Interviewer: The target is an SMI1/KNR4 family protein from Streptomyces: MMIGDKEGSPSMDALRRLMPPHEGAGEVVDWPRVERAWGLRFPTDFKEFAAVYGAGSMDSHLSLMVPEISAEGRPYGEMEEETLLAQDEWDDDAVAKPEGVTAGAESLLTWGVSAGADLLCWLAQDENPDLWPVVVRIHSKDEWVLYPCGMAEFLRRLIVDDFDDYPLSLELNSGHASPRFLTHAEQRRIRESGRNPWEGIID

The starting nanobody, numbered sequentially along its chain, is: EVQLVESGGGLVQAGGSLRLFCAASGFKIKYYKFAWLRQAPGKRREWVALIKKRSSTEYADSVKDRFTISRDNAKNTVSLQMNSLKPEDTAIYFCARSIFGQYDLWGQGTQVTVSS

In silico complex, binder last:
Amino acid sequence: MMIGDKEGSPSMDALRRLMPPHEGAGEVVDWPRVERAWGLRFPTDFKEFAAVYGAGSMDSHLSLMVPEISAEGRPYGEMEEETLLAQDEWDDDAVAKPEGVTAGAESLLTWGVSAGADLLCWLAQDENPDLWPVVVRIHSKDEWVLYPCGMAEFLRRLIVDDFDDYPLSLELNSGHASPRFLTHAEQRRIRESGRNPWEGIID
Amino acid sequence: EVQLVESGGGLVQAGGSLRLFCAASGFKIKYYKFAWLRQAPGKRREWVALIKKRSSTEYADSVKDRFTISRDNAKNTVSLQMNSLKPEDTAIYFCARSIFGQYDLWGQGTQVTVSS
Repeated sequence: MMIGDKEGSPSMDALRRLMPPHEGAGEVVDWPRVERAWGLRFPTDFKEFAAVYGAGSMDSHLSLMVPEISAEGRPYGEMEEETLLAQDEWDDDAVAKPEGVTAGAESLLTWGVSAGADLLCWLAQDENPDLWPVVVRIHSKDEWVLYPCGMAEFLRRLIVDDFDDYPLSLELNSGHASPRFLTHAEQRRIRESGRNPWEGIID
Repeated sequence: EVQLVESGGGLVQAGGSLRLFCAASGFKIKYYKFAWLRQAPGKRREWVALIKKRSSTEYADSVKDRFTISRDNAKNTVSLQMNSLKPEDTAIYFCARSIFGQYDLWGQGTQVTVSS
């Protein structure tokens, strides 16, 4: 199957079943305004992810971000910072890049960070963002690895353990059930109530 | 193997200065945010300062303009410069690694005592 299949997002449908969003999850994003500020279009599955889940974490092991803009109308926030970090890492000649990839650092766009500080990015070269593959800076392997799939499919495969070599430094730890997604806002609310948002996830 | 170790605490007179250090081992600090928190006797632990991966900083109002958090990625250390110390700054100071807005690794703490 081609990356960025245009028949909608069957990977997002699978994610919703594997990792049901909690009440109050999801964000309303002004995509035309965000895309104008960032100077690019975002993948369709990512836009659906933002609408269904929003910015937050899977099991305290993987953080997923939504693009922000400053009061001055410029790229801003966690996604902007992690993208700059990934670009710095891409320019570090000591870390191996995927075979046959000639992209410059400006093609990287970070959408997630793992508990092992891996950087989960798109290689944003194609004019059609639905064709962008995932590329991950895997710290335990000290390399960049390219995955010929979109973000939602990458997450589905991660949850069901569908990779030959695990693509993160630390395994996603879901205990006896599918992983739990909590928005950053929900995590904050739970902590302010004096509880651990991830209580009972794994001993 | 993965740990944070604070140092530099001690007794100091009001108006004085101290510099706290947080040494990380088993991982590279450049990929994480770090915070200093403190806990005075009988009180809840409170956030003091945060330094992000690219070195931008945030401070609690009570320490703003007196405390400076910094990082040295090459030496794998985080620091807290504390100036114009007041008796109410007396606390155990903790260095914590932050990821996703959570503190997933803590040091043992270092005591700071400010006498009047």

Designer: All structures and binding outcomes here are computed predictions, not assay measurements.

Interviewer: The first candidate is Y32D/I99V. The binder's Tyr32, in CDR1, rests on target Ala117, and its Ile99, in CDR3, on target Ala115. Would predicted binding be unaffected?

Designer: No, it drops sharply, and no reliable pose emerges. A charge beside a small nonpolar patch and a shorter hydrophobic side chain could both hurt, but their effects can't be separated.

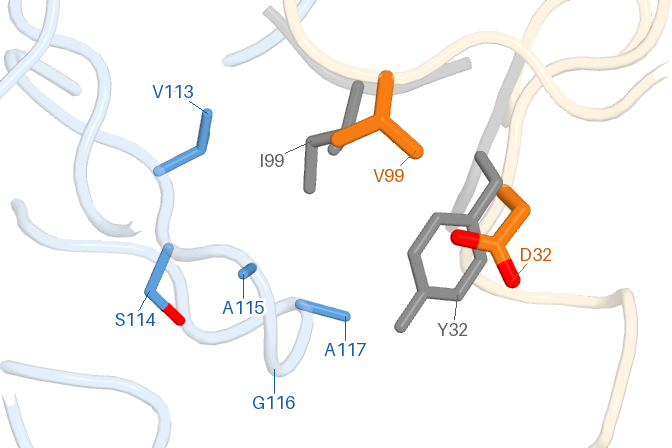
Y32D/I99V near target Ala115 and Ala117, with old side chains gray, new ones orange and target residues blue. Each close-up shows one of several predicted models, with close polar atoms joined by dashes; the discussion ignores those that don't recur across predictions.

Interviewer: The binder's Phe100, in CDR3, lies against target Ser60 through Ser63 and Val113 through Ala115. Does F100Q do anything to predicted binding?

Designer: Yes, it weakens it, and the binder's placement becomes uncertain. Polar glutamine is probably a poor substitute for nonpolar packing here.

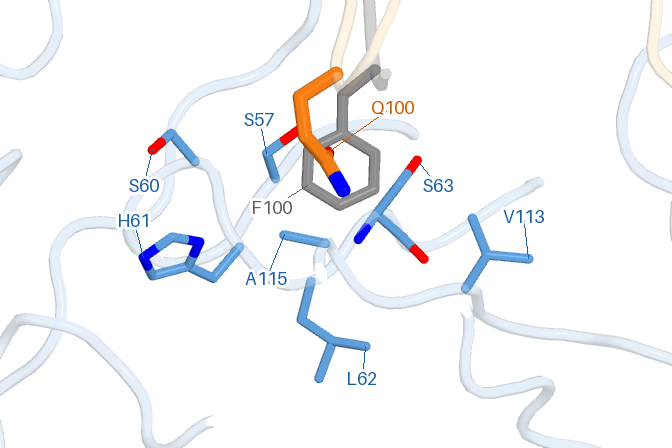
F100Q among target His61, Leu62, Val113 and Ala115.

Interviewer: R54L/F100Y changes that ring along with CDR2's Arg54, which touches target Leu84 and forms a salt bridge with Asp88. Is predicted binding better, or not?

Designer: It's worse. Leu54 meets target Glu81 and Leu84, while Tyr100 hydrogen-bonds to the target backbone at His61 and Val113 through Ala115. Elsewhere, binder Tyr31 loses contact with target Ala117, and binder Gln102 its hydrogen bond to target Arg191. Accommodating the hydroxyl may shift the loops, though neither mutation is isolated.

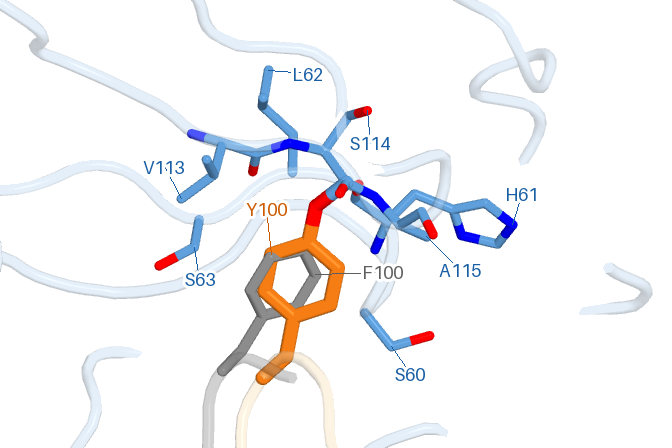
F100Y beside target Ser60 through Ser63 and Val113 through Ala115.

Interviewer: Lys30 in CDR1 and Lys53 in CDR2 form salt bridges with target Glu89 and Glu82, respectively. What does K30E/K53L do to predicted affinity?

Designer: It lowers it greatly, leaving no dependable model of the complex. Glutamate at binder position 30 plausibly repels the acidic target helix, although the other mutation may contribute.

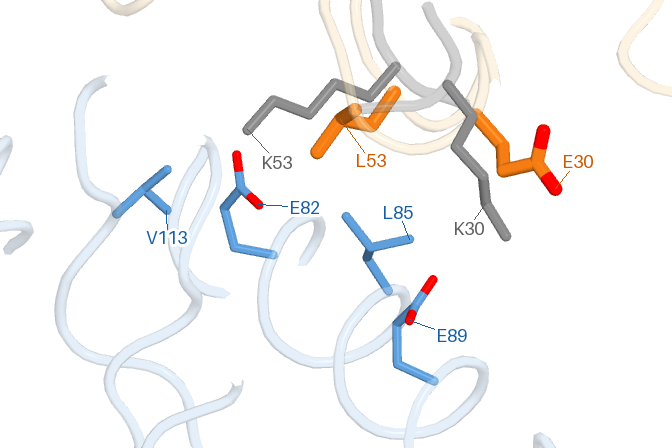
K30E/K53L near target Glu82, Leu85 and Glu89.

Interviewer: K53N alone replaces the lysine paired with target Glu82. Is it expected to enhance or reduce affinity?

Designer: It's expected to reduce it, and the pose is unresolved. Asparagine has neither lysine's charge nor its long hydrocarbon stem, so it may offer this helix little.

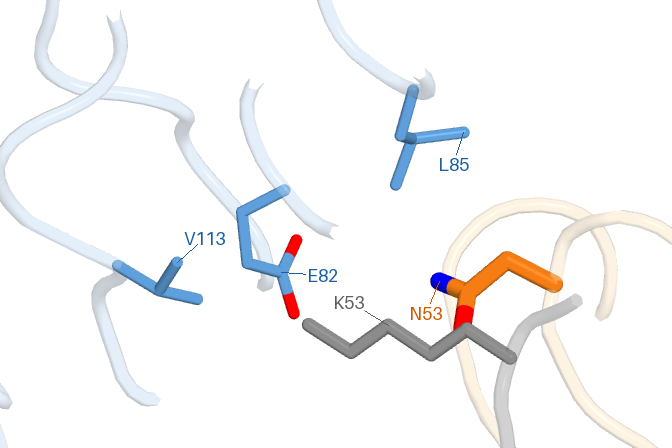
K53N near target Glu82 and Leu85.

Interviewer: F100H puts a different ring where phenylalanine meets target Leu62, Val113 and their neighbors. Is it true that predicted binding would be unaffected?

Designer: No, it falls, with no trustworthy pose. Histidine is more polar, which suggests that being aromatic isn't enough. The starting nanobody remains the best design so far.

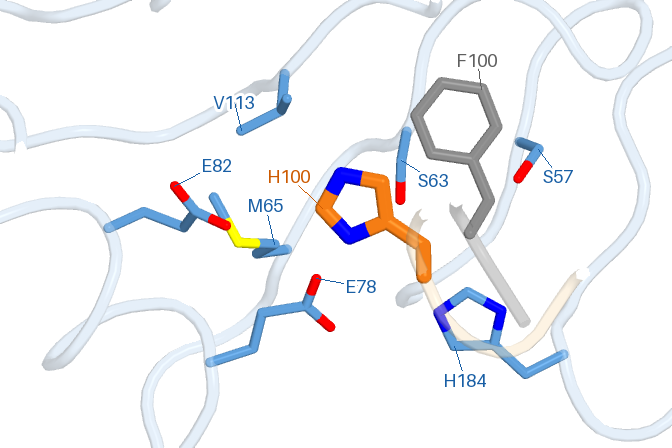
F100H with target Ser63, Met65 and Val113.

Interviewer: Gln102 in CDR3 hydrogen-bonds to target Gln187 and Arg191 and leans on that arginine. Does Q102E do anything at all?

Designer: Yes, it strengthens predicted binding. Glu102 stays against target Arg191 and now forms a salt bridge with it. That pairing apparently outweighs the loss of a bridge between binder Lys52 and target Glu81. Q102E is carried forward.

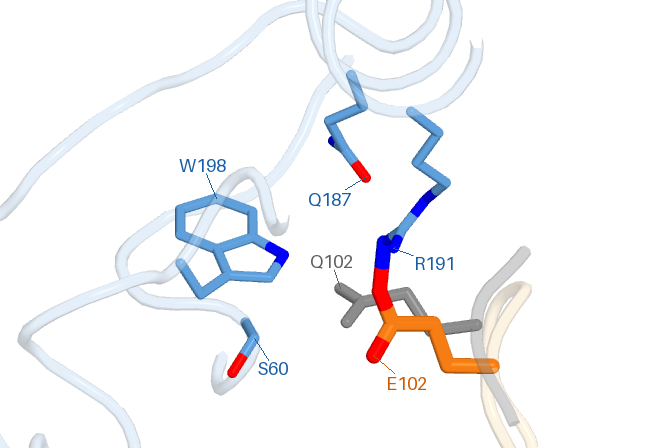
Q102E beside target Gln187, Arg191 and Trp198.

Interviewer: Asp104, also in CDR3, makes no lasting contact with the target. Is predicted binding better after D104F?

Designer: No, it's worse, so Asp104 stays. Phe104 only grazes target Ser60, while binder Ile99 gains contact with target Ala115. These contacts don't explain the decline.

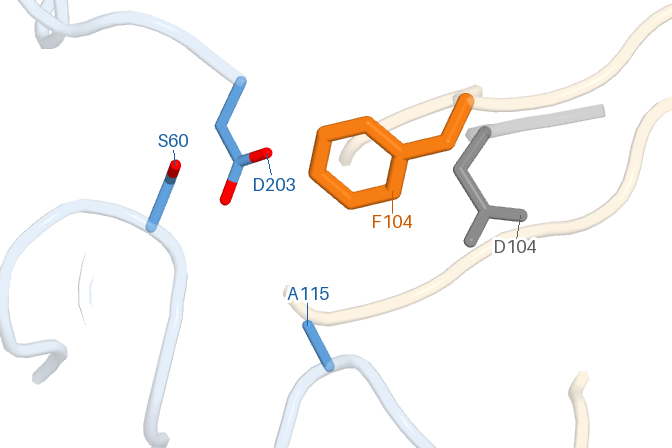
D104F near target Ser60 and Ala115.

Interviewer: Binder Tyr31, in CDR1, hydrogen-bonds to target Glu89 and Arg137 and touches Glu89, Ala117 and His139. Binder Lys53 still pairs with target Glu82. What does Y31F/K53I do to predicted affinity?

Designer: It raises it, and both mutations are kept. Phe31 sits against target Leu85, Glu89, Arg137 and His139, and Ile53 against target Glu81, Glu82 and Leu85. Binder Arg54 also reaches target Glu81. Covering hydrophobic Leu85 probably repays the lost polar bonds, but neither mutation can take sole credit.

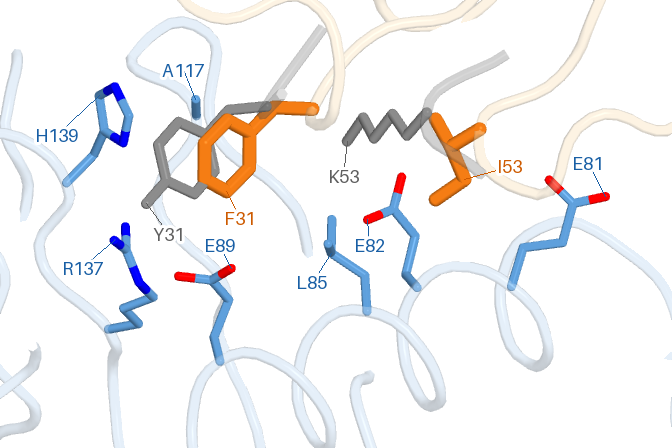
Y31F/K53I among target Glu82, Leu85, Glu89, Arg137 and His139.

Interviewer: I53T replaces that isoleucine lying across target Glu81, Glu82 and Leu85. Is it expected to be affinity-enhancing or affinity-reducing?

Designer: It's expected to be reducing. Thr53 hydrogen-bonds to target Glu82 and still touches Leu85, but binder Phe31 loses that leucine. The new bond seems insufficient to replace the nonpolar coverage.

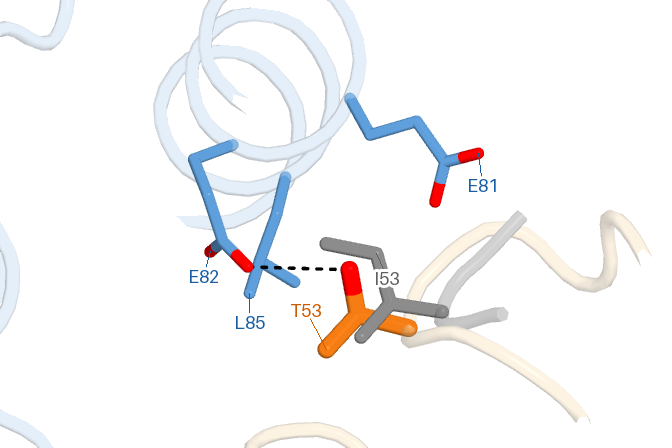
I53T beside target Glu81, Glu82 and Leu85.

Interviewer: Lys33 in CDR1 forms a salt bridge with target Glu78. Would K33S leave predicted binding unaffected?

Designer: No, it drops steeply. Ser33 has no persistent partner on the target. It is short and uncharged, so losing the bridge is the likely cause.

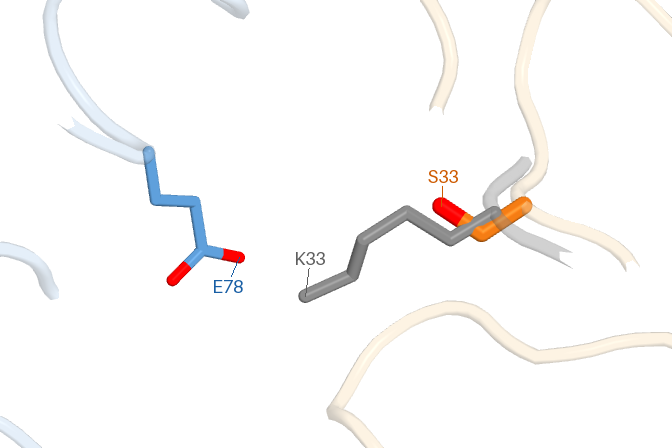
K33S opposite target Glu78.

Interviewer: K30L removes the binder lysine paired with target Glu89. Does that do anything to predicted binding?

Designer: Yes, it weakens it greatly, and the binder can't be placed reliably. Even a neutral replacement is costly, suggesting that the positive charge itself matters. Both CDR1 lysines, Lys30 and Lys33, stay.

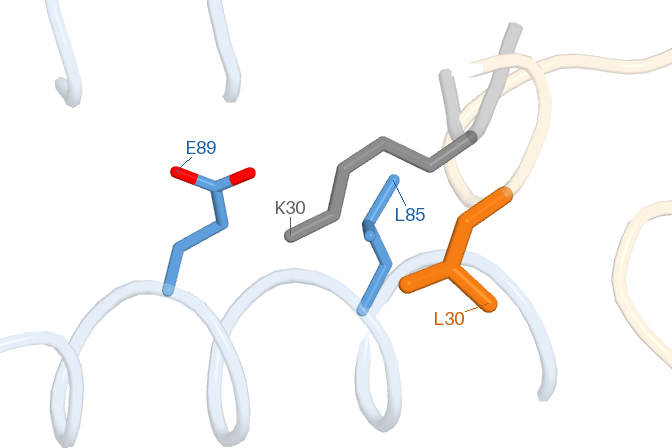
K30L near target Leu85 and Glu89.

Interviewer: F31L/E102D replaces the binder's ring against target Leu85, Glu89, Arg137 and His139, and shortens its acid paired with target Arg191. Is predicted binding better, or not?

Designer: It's much worse. Leu31 touches target Leu85, Ala117 and His139 but misses Glu89 and Arg137. Asp102 keeps its bridge, and binder Lys30 gains one with target Asp92. Losing the ring's broad face may matter, as may the acid's shorter reach.

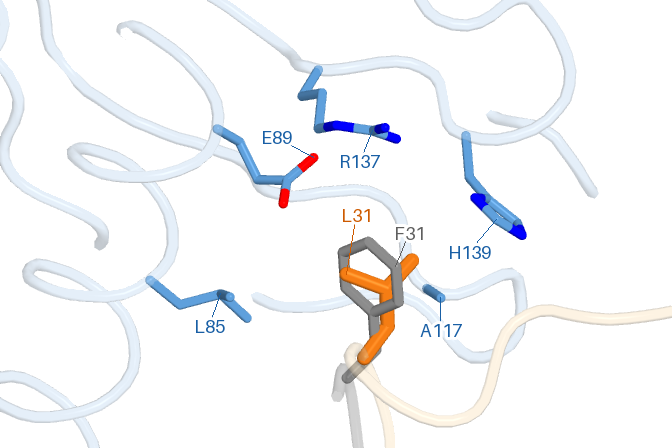
F31L among target Leu85, Glu89, Ala117, Arg137 and His139.

Interviewer: Lys28 in CDR1 has no steady partner, while binder Phe100 still occupies the site around target Leu62 and Val113. What does K28R/F100L do to predicted affinity?

Designer: It raises it, making this the best design so far. Arg28 forms a salt bridge with target Asp142, though it also approaches the positively charged Arg137. Leu100 keeps the ring's contacts except target Ser60. The site seems to accept nonpolar bulk without a ring, but the gain could come from either mutation.

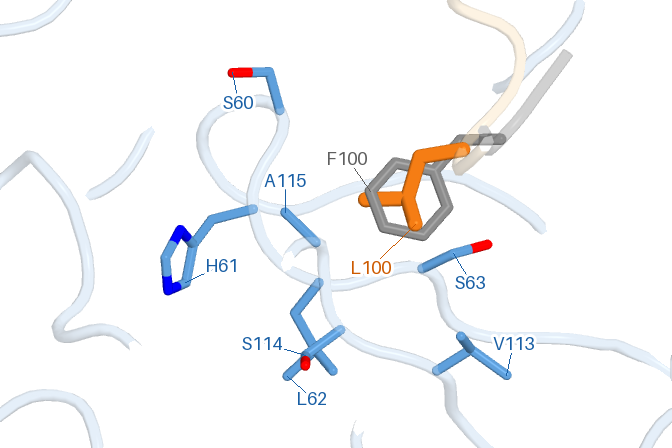
F100L beside target Ser60 through Ser63 and Val113 through Ala115.

Interviewer: In this design, binder Ile53 rests on target Leu85. Is I53N expected to enhance affinity or reduce it?

Designer: It's expected to reduce it greatly. Asn53 hydrogen-bonds to target Glu82 and touches Leu85, which binder Arg54 now reaches too. However, binder Phe31 loses target Leu85, and binder Ile99 loses target Ala117. As with threonine, a polar side chain here appears to loosen packing elsewhere.

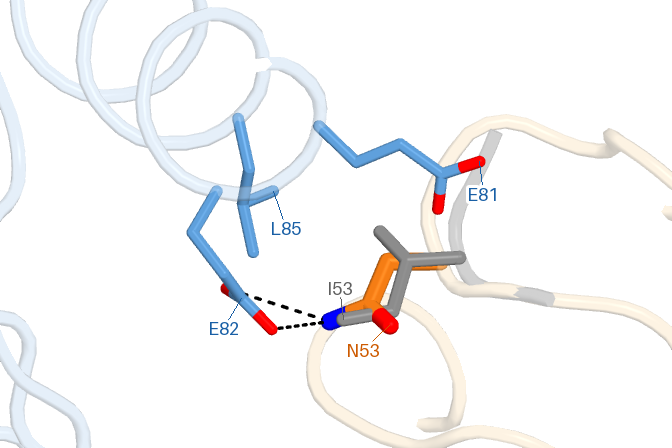
I53N beside target Glu81, Glu82 and Leu85.

Interviewer: Binder Arg54 lies along target Glu81 and Leu84 and bridges to Asp88. Is it true that R54M would leave predicted binding unaffected?

Designer: No, it rises, and R54M is kept. Met54 covers target Glu81, Leu84 and Leu85. Binder Lys30 takes over target Asp88, while binder Arg28 switches from target Asp142 to Glu89. Flexible methionine probably suits the leucine patch while the acid finds another partner. The earlier Leu54 doesn't reach target Leu85, but it comes with F100Y, which clouds the comparison.

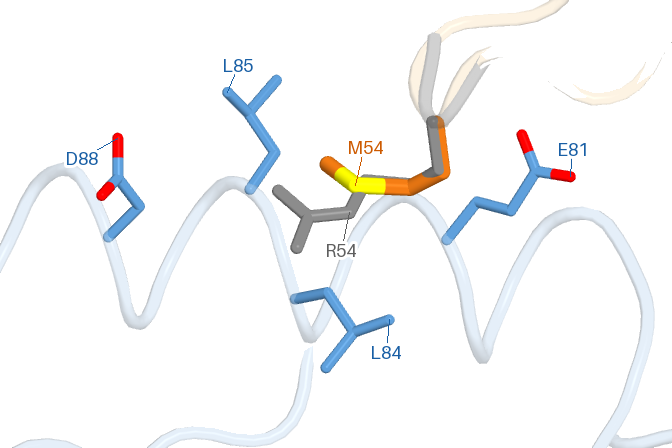
R54M beside target Glu81, Leu84, Leu85 and Asp88.

Interviewer: Now F31L comes alone, replacing the ring against target Leu85, Glu89, Arg137 and His139. Does it do anything to predicted binding?

Designer: Yes, it weakens it. Leu31 trades target Arg137 for Ala117, and binder Lys52 and Ser56 both lose target Glu81. Both Leu31 candidates miss that arginine, suggesting that a flat aromatic face fits better here.

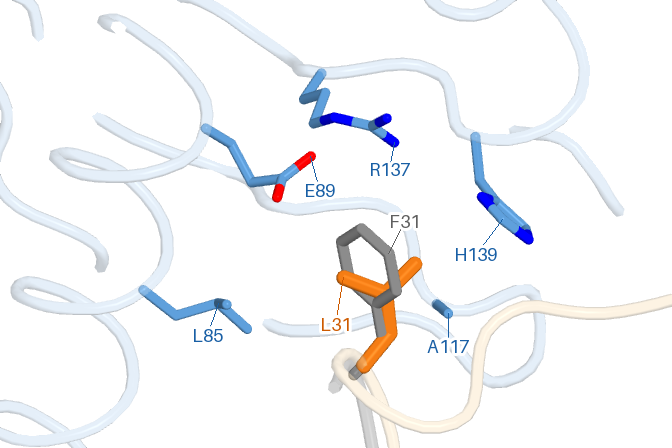
F31L with target Leu85, Glu89, Ala117, Arg137 and His139.

Interviewer: Binder Tyr32 rests on target Ala117, and Ser56 in CDR2 hydrogen-bonds to target Glu81. Is predicted binding better after Y32L/S56P?

Designer: No, it's far worse, and no convincing pose appears. Proline removes a hydroxyl and constrains the backbone, while leucine removes a ring. Either could be responsible.

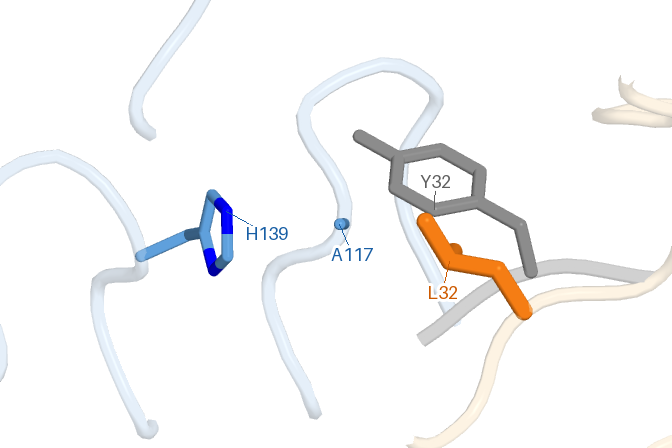
Y32L near target Ala117 and His139, with the variant laid onto the earlier design's pose.

Interviewer: Which design comes out best overall?

Designer: The one carrying K28R/Y31F/K53I/R54M/F100L/Q102E. It is predicted to bind far better than the starting nanobody, with a confidently modelled interface.

Its sequence is: EVQLVESGGGLVQAGGSLRLFCAASGFRIKFYKFAWLRQAPGKRREWVALIKIMSSTEYADSVKDRFTISRDNAKNTVSLQMNSLKPEDTAIYFCARSILGEYDLWGQGTQVTVSS

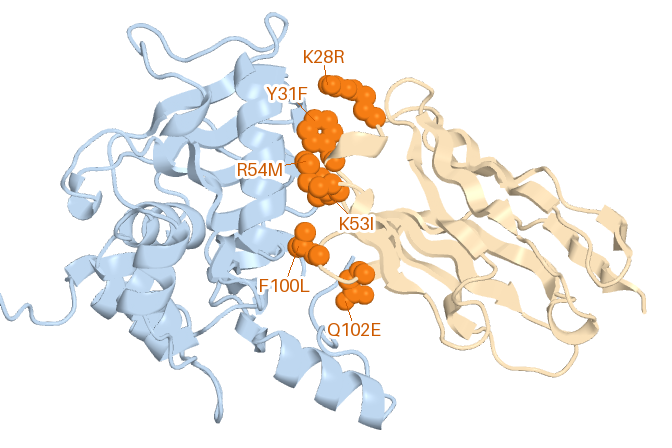
The whole final complex, with the target pale blue, the binder pale orange and side chains that differ from the start as orange spheres.

Interviewer: So what does this target want from a binder?

Designer: The predictions favor positive charges facing the target's helical acids, with nonpolar side chains over the leucines between them. Binder Lys33 pairs with target Glu78, and binder Lys30 with target Asp88 and Glu89. Binder Arg28 also reaches Glu89, though its own contribution is uncertain. The binder's aromatic Phe31 and hydrophobic Ile53 and Met54 gather around target Leu85.

In CDR3, they favor a nonpolar residue such as leucine at position 100, against target Leu62 and Val113, and glutamate at 102, facing target Arg191. Binder Tyr32, Ser56 and Ile99 seem worth retaining, although the evidence comes only from paired mutations.

They argue against removing the binder's Lys30 or Lys33, shrinking Phe31 to leucine, placing phenylalanine at 104, or putting neutral polar side chains at 53 or 100. At those last positions, even candidates that gain hydrogen bonds are predicted to bind less well than those with nonpolar packing.